# Minibinder swaps against endoribonuclease L-PSP

Target, endoribonuclease L-PSP from Actinomycetes: MEERIGYSRAVRVDSTLYVSGTATVDTDGKVVGQDTYEQAQYAFEKVDAVLGQAGYTRADAVMVRIYLADGADFEQAMQAYSEAYGAAKPAISVLNVLPFGLPGMLLEVELTAVRDDRGAERA

Starting minibinder, 92 residues: SELLKEFKKIAKKNRKQMKKARKLMKKIKKAGSATPEQKKELSKLRRDLFKTHLKMRRISAKDPEHQKEMEKPIKEALKNYHEVRKVDKKVN

The two are predicted to dock like this:
Amino acid sequence: MEERIGYSRAVRVDSTLYVSGTATVDTDGKVVGQDTYEQAQYAFEKVDAVLGQAGYTRADAVMVRIYLADGADFEQAMQAYSEAYGAAKPAISVLNVLPFGLPGMLLEVELTAVRDDRGAERA
Amino acid sequence: SELLKEFKKIAKKNRKQMKKARKLMKKIKKAGSATPEQKKELSKLRRDLFKTHLKMRRISAKDPEHQKEMEKPIKEALKNYHEVRKVDKKVN
Repeated sequence: MEERIGYSRAVRVDSTLYVSGTATVDTDGKVVGQDTYEQAQYAFEKVDAVLGQAGYTRADAVMVRIYLADGADFEQAMQAYSEAYGAAKPAISVLNVLPFGLPGMLLEVELTAVRDDRGAERA
Repeated sequence: SELLKEFKKIAKKNRKQMKKARKLMKKIKKAGSATPEQKKELSKLRRDLFKTHLKMRRISAKDPEHQKEMEKPIKEALKNYHEVRKVDKKVN
């Protein structure tokens, strides 16, 4: 899809990393996670992989946007979010959206991260 | 190497969980149905496989140097989860 419609998994501009919307599906298009809580956990771990590849951690998160489809459980999403980002305390938006078009997909996550750029952390 | 050691331990745990799950799913298929106890056990194994898969991903995110070596076991763990989830969904 990245090649077909032209987008990047993440874009870094100086110290800021913009991570594209992260769906709760695997590379074969299968939904991963039985409920909203598990799907949120999976999405956050997928975001972690992108952060790690770029030299960032969850502690660097400054904005998290969570998009909930109809049928998603708000409290389950917030429980998973709190476990993953409660310590980082980024800005957050949680929005209800129309269905994603894939049966059973309950949420998508967008994230922006910023590192302290005082020089020592850049290789 | 400490993260890689931890990863290998979790991967081994995931494989043991899957071995138990395969034995249970075989009994359920042979019987044509699952007992209440078997339904609970299968759901627990599905949750356990999900947790070990996620832990493997978390370790991999912290160890970019070894991510390539970790890819195949992570894909295997996810495949294990999907296989058990399919049966769990069918009987529950």

The site combined a helical face of the target, where Y42 lay among acidic E38, E45 and D48, with a loop running from D26 to Q34. The binder's helix 2 covered the helical face, while its helix 3 lay along the loop and also reached target Q53. All structures and binding effects here were computed, not measured at the bench.

Each design was compared with the reference, the best sequence up to that point, beginning with the starting minibinder.

## 1. Q67E/H82Q

In binder helix 3, Q67 hydrogen-bonded to target Q53, while H82 hydrogen-bonded to target D26 and rested against K30. The design came out behind in the prediction and was dropped. It could not be placed reliably on the target, so its contacts were unknown and neither swap could be singled out.

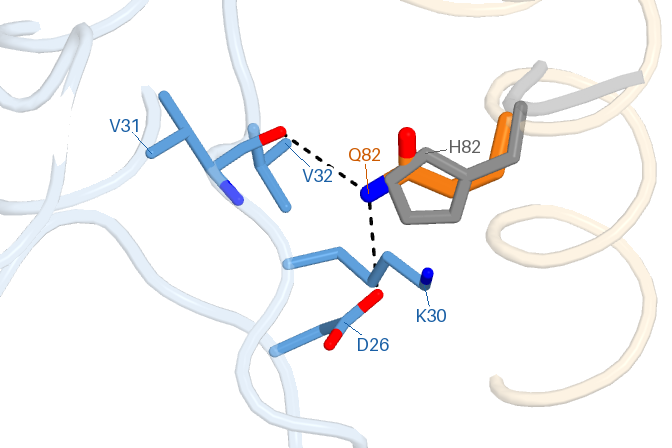
H82Q near target D26, K30, V31 and V32, with the old side chain gray, the new one orange and target residues blue. Throughout, dashed lines are the polar contacts of just the one model drawn; the description keeps to bonds found in a majority of the models.

## 2. H82Y/R85N

Both helix 3 residues hydrogen-bonded to the target loop, H82 to D26 and R85 to Q34. Predicted binding was weaker, and the starting sequence remained the reference. No dependable bound arrangement emerged. Disturbed loop contacts were a possible cause, through either swap.

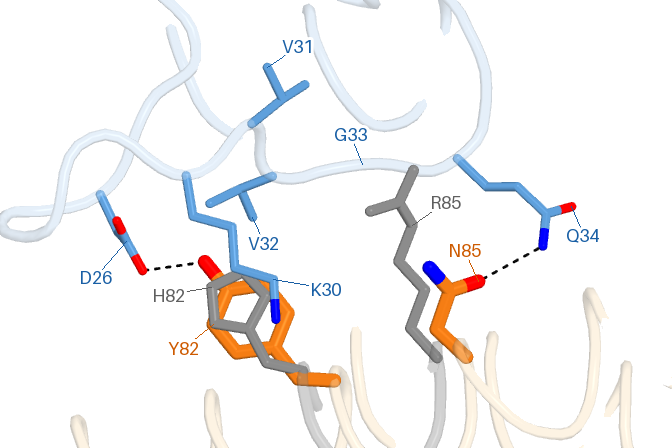
H82Y/R85N beside target D26, K30 and Q34.

## 3. R58K/R85Q

Binder R58, in helix 2, formed a salt bridge with target E45 but lay near the target's own positive R58. Binder R85 hydrogen-bonded to target Q34. This design came out far ahead in the prediction and became the reference.

K58 kept both the salt bridge and the like-charged neighbor, while Q85 only grazed target G33 and Q34. Binder R46 gained a hydrogen bond to Q34, and binder P64 settled against target G52. Lysine may have fitted better, or the shorter Q85 may have freed Q34 for R46; the effects were not separated.

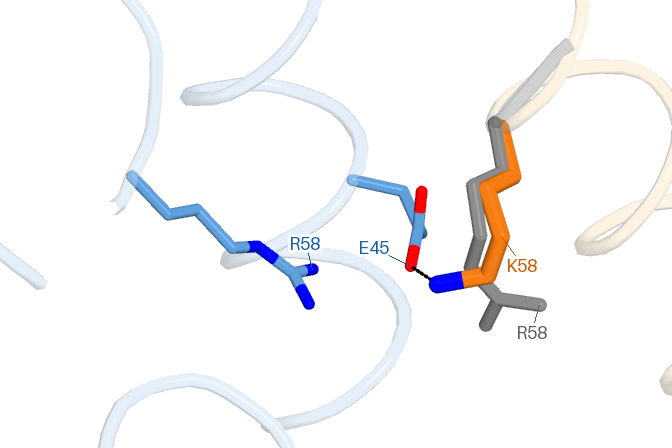
Binder R58K with target E45 and R58.

## 4. L54F/Y81F

L54, in binder helix 2, nestled against target Q41, Y42 and E45. Y81, in helix 3, hydrogen-bonded to the target backbone at G33 and Q34. The swaps were predicted to impair binding severely and were discarded. The model gave no trustworthy placement, leaving crowding at 54 and loss of the hydroxyl at 81 as possibilities.

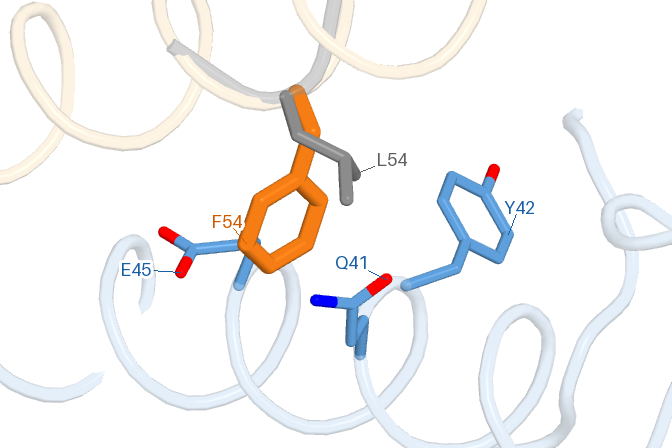
L54F, overlaid on the reference pose, with target Q41, Y42 and E45.

## 5. P64S/Q67L

P64, in a binder loop, touched target G52 and Q53, and binder Q67 hydrogen-bonded to Q53. Predicted binding was about unchanged, so the reference stayed. Neither new residue held a steady contact. In the binder, F50 gained packing against target V32, while R57 lost it against target E45. The contacts around Q53 appeared dispensable.

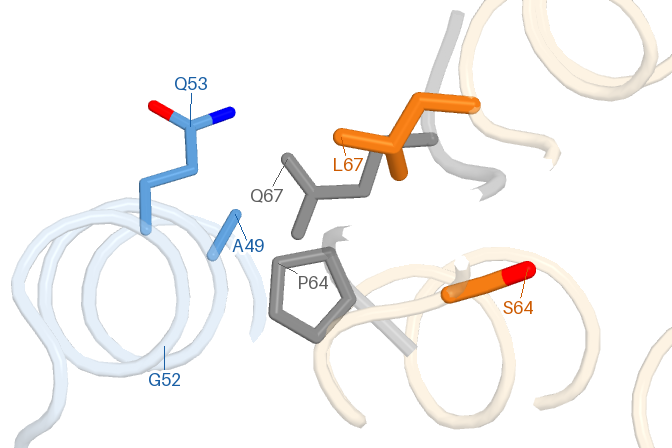
P64S/Q67L near target A49, G52 and Q53.

## 6. K58N

Binder K58 lay against target E45 and paired with its charge. The design fell far behind in the prediction, and lysine was retained.

N58 hydrogen-bonded to target E45 and D48, and the binder shifted. Its R46 and R47 formed salt bridges with target D35, but its H53 and R57 left target Y42, and R46 lost its bond to Q34. The new polar contacts apparently could not replace the E45 salt bridge and the packing around Y42.

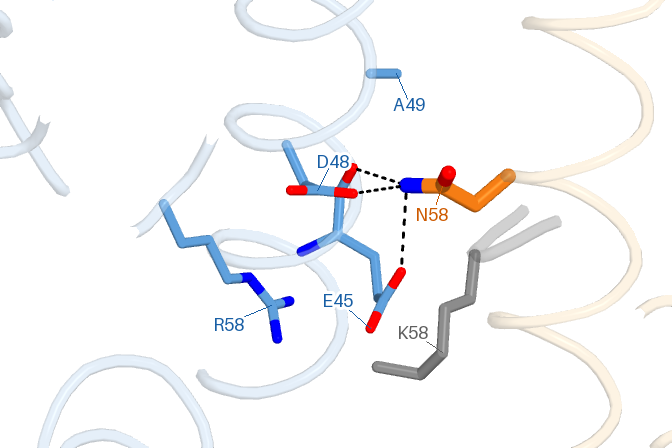
K58N with target E45, D48, A49 and R58.

## 7. P64R

The binder's loop proline rested on target G52 and Q53. With arginine, the design came out about level in the prediction and was not adopted. R64 hydrogen-bonded to the G52 backbone, while binder Q67 lost its hold on Q53. The changes may have canceled, or both may have mattered little.

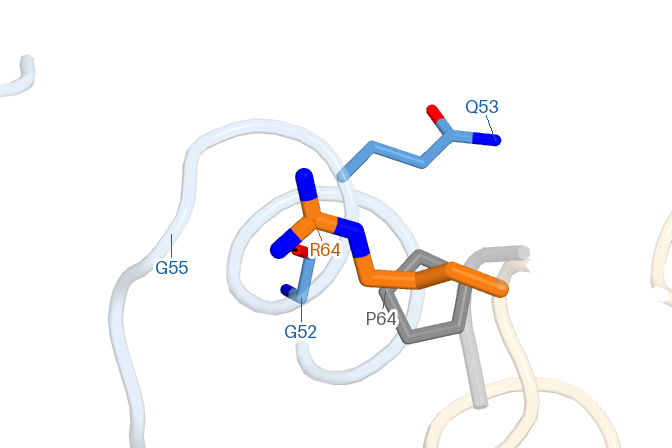
P64R beside target G52, Q53 and G55.

## 8. R57M

R57, in binder helix 2, lay across target Y42 and E45 without forming a salt bridge. The swap was predicted to improve binding and entered the reference. M57 kept those contacts and added target K46. Methionine probably supplied the same packing without bringing a positive charge near that lysine.

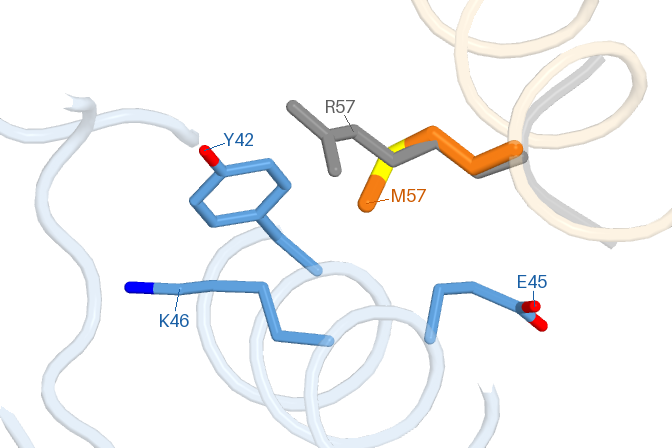
R57M with target Y42, E45 and K46.

## 9. R46K/L54G

In binder helix 2, R46 hydrogen-bonded to target Q34 and formed a salt bridge with E38, while L54 sat against target Q41, Y42 and E45. Predicted binding was much weaker, and neither swap was kept.

K46 retained the Q34 bond but lost E38, and G54 scarcely reached E45. Binder K58 also lost its salt bridge. Glycine likely left a gap and loosened the helix, though the lysine swap could have contributed.

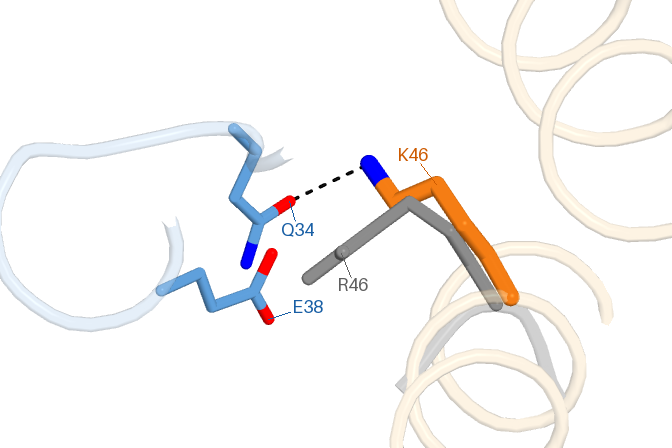
R46K with target Q34 and E38.

## 10. L78Q/Y81F

L78, in binder helix 3, leaned on target D26 and V32, and binder Y81 bonded to the target backbone at G33 and Q34. The pair came out behind in the prediction and was set aside.

Q78 hydrogen-bonded to target D26, T27 and D28, and binder K75 also engaged T27 and D28. F81 touched target V32 but lacked the backbone bonds, and binder H53 left target Y42. These losses seemingly outweighed the added polar contacts.

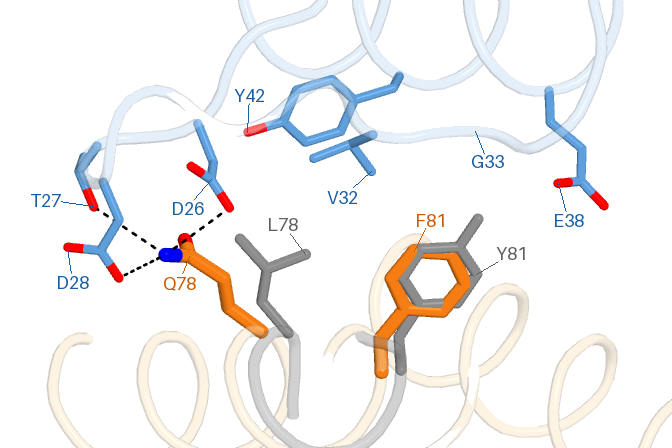
L78Q/Y81F with target D26, T27, D28, V32 and G33.

## 11. P64Q/V87M

Binder P64 now only brushed target G52 and Q53, and V87, in helix 3, had no lasting target contact. Predicted binding was stronger, making this design the reference.

Q64 hydrogen-bonded to the G52 backbone, while M87 made no steady contact. Binder Y81 traded its backbone bond to target Q34 for packing against V32. R64 had made the same G52 bond without benefit, so that bond did not clearly explain the gain, and neither swap could take sole credit.

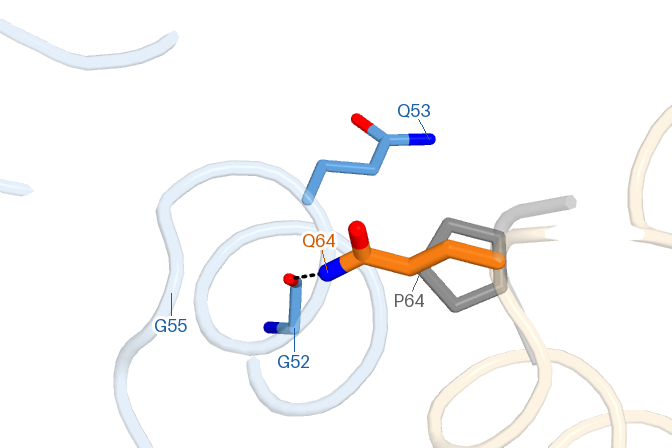
P64Q beside target G52, Q53 and G55.

## 12. A61L

A61, in binder helix 2, sat against target D48. Leucine was predicted to impair binding greatly and was rejected. L61 touched both D48 and A49, but binder M57 lost contact with target K46. The larger side chain may have wedged the helices apart, or buried part of the charged D48.

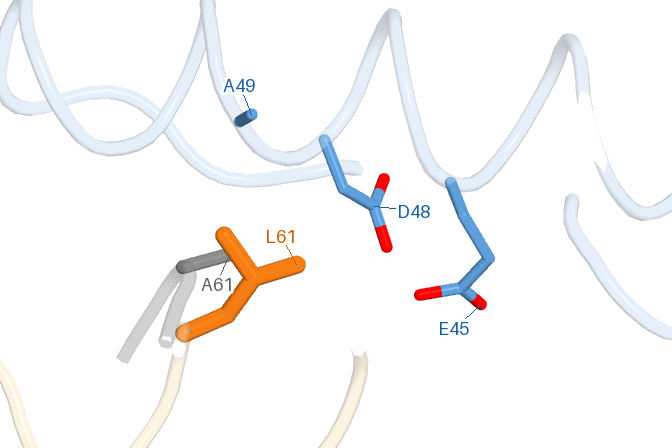
A61L with target E45, D48 and A49.

## 13. H82Y

Binder H82 hydrogen-bonded to target D26 and lay against K30. Made alone, the tyrosine swap came out behind in the prediction, so histidine stayed.

Y82 kept both contacts, but binder Y81 moved from target V32 and G33 to Q34 and E38, and binder R46 lost its Q34 hydrogen bond. The bigger ring probably disturbed the neighboring fit along the loop.

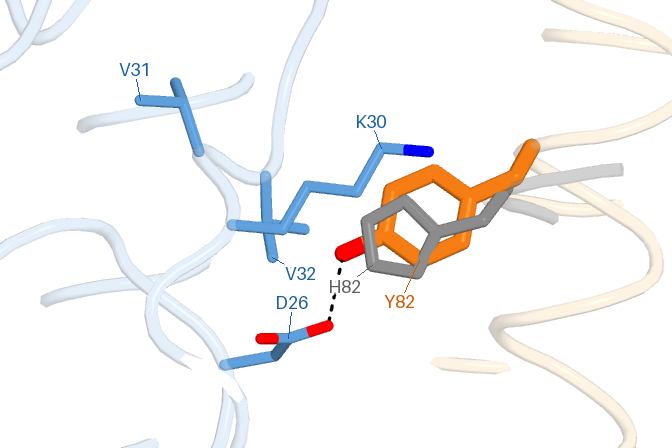
H82Y with target D26, K30, V31 and V32.

## 14. K75N

K75, in binder helix 3, made only glancing contact with target T27. Predicted binding weakened, leaving the reference unchanged. N75 had no steady partner, and so small a contact change did not explain the result. Longer-range attraction to the loop's aspartates may have been lost.

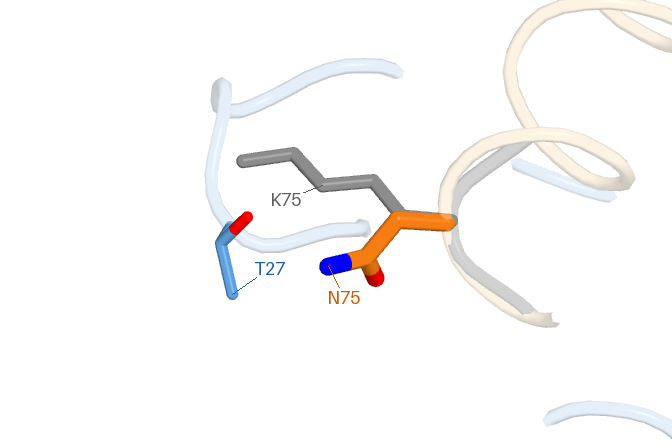
K75N near target T27.

## 15. K58Y

Binder K58 still formed its salt bridge with target E45, close to target R58. Tyrosine was predicted to impair binding and was not carried forward. Y58 rested on E45 without pairing charges, and a new salt bridge from binder K62 to target D48 apparently did not compensate. As with K58N, the result suggested that positive charge belonged here.

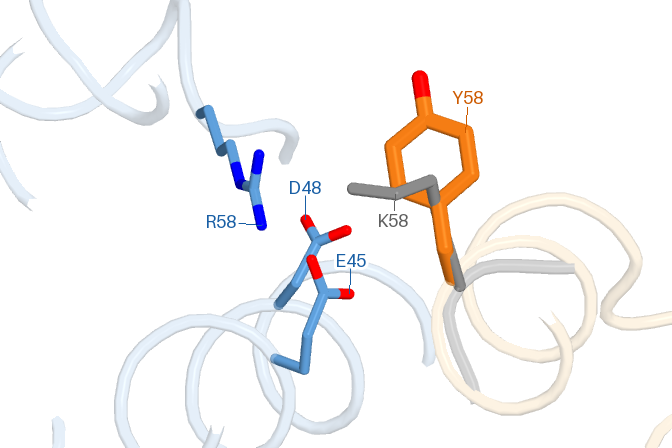
K58Y with target E45, D48 and R58.

## 16. R46K/H82N

Binder R46 engaged target Q34 and E38, while binder H82 met target D26 and K30. The design finished far behind in the prediction and was dropped. Its position on the target was too uncertain to read contacts from. Shortening both side chains may have loosened the grip on both ends of the loop.

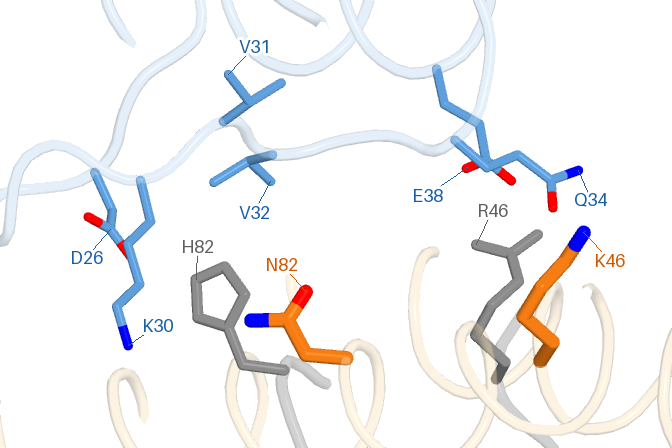
R46K/H82N with target D26, K30, Q34 and E38.

## The best design and what the target favors

Design 11 was the best overall. It carried R57M/R58K/P64Q/R85Q/V87M, had a confidently modeled interface and came out far ahead of the start in the prediction.

Final sequence: SELLKEFKKIAKKNRKQMKKARKLMKKIKKAGSATPEQKKELSKLRRDLFKTHLKMMKISAKDQEHQKEMEKPIKEALKNYHEVQKMDKKVN

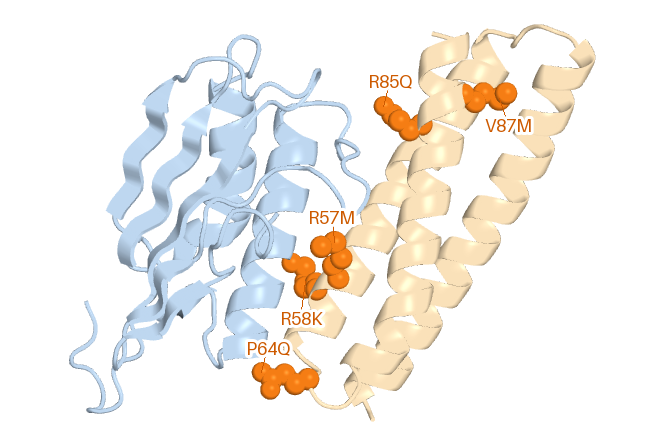
The final complex, with the target pale blue, the binder pale orange and side chains that differ from the start as orange spheres.

On binder helix 2, the predictions favored H53, L54 and M57 packed around target Y42, with F50 against target V32 and E38. Methionine at 57 was the only swap to show a gain on its own. Positive side chains flanked this patch, with R46 pairing with target E38 and K58 with target E45. Position 61 did much better with a small alanine than with leucine.

On helix 3, they favored nonpolar L78 against target V32, Y81 with its hydroxyl available to the loop backbone, H82 beside target D26, and lysine at 75. Binder positions 64 and 67 appeared more tolerant. The evidence for 46, 54, 78 and 81 came only from paired swaps and was less certain.

The predictions argued against removing the charge at 58, adding bulk at 61 or 82, and trading the packing around target Y42 for extra polar contacts elsewhere.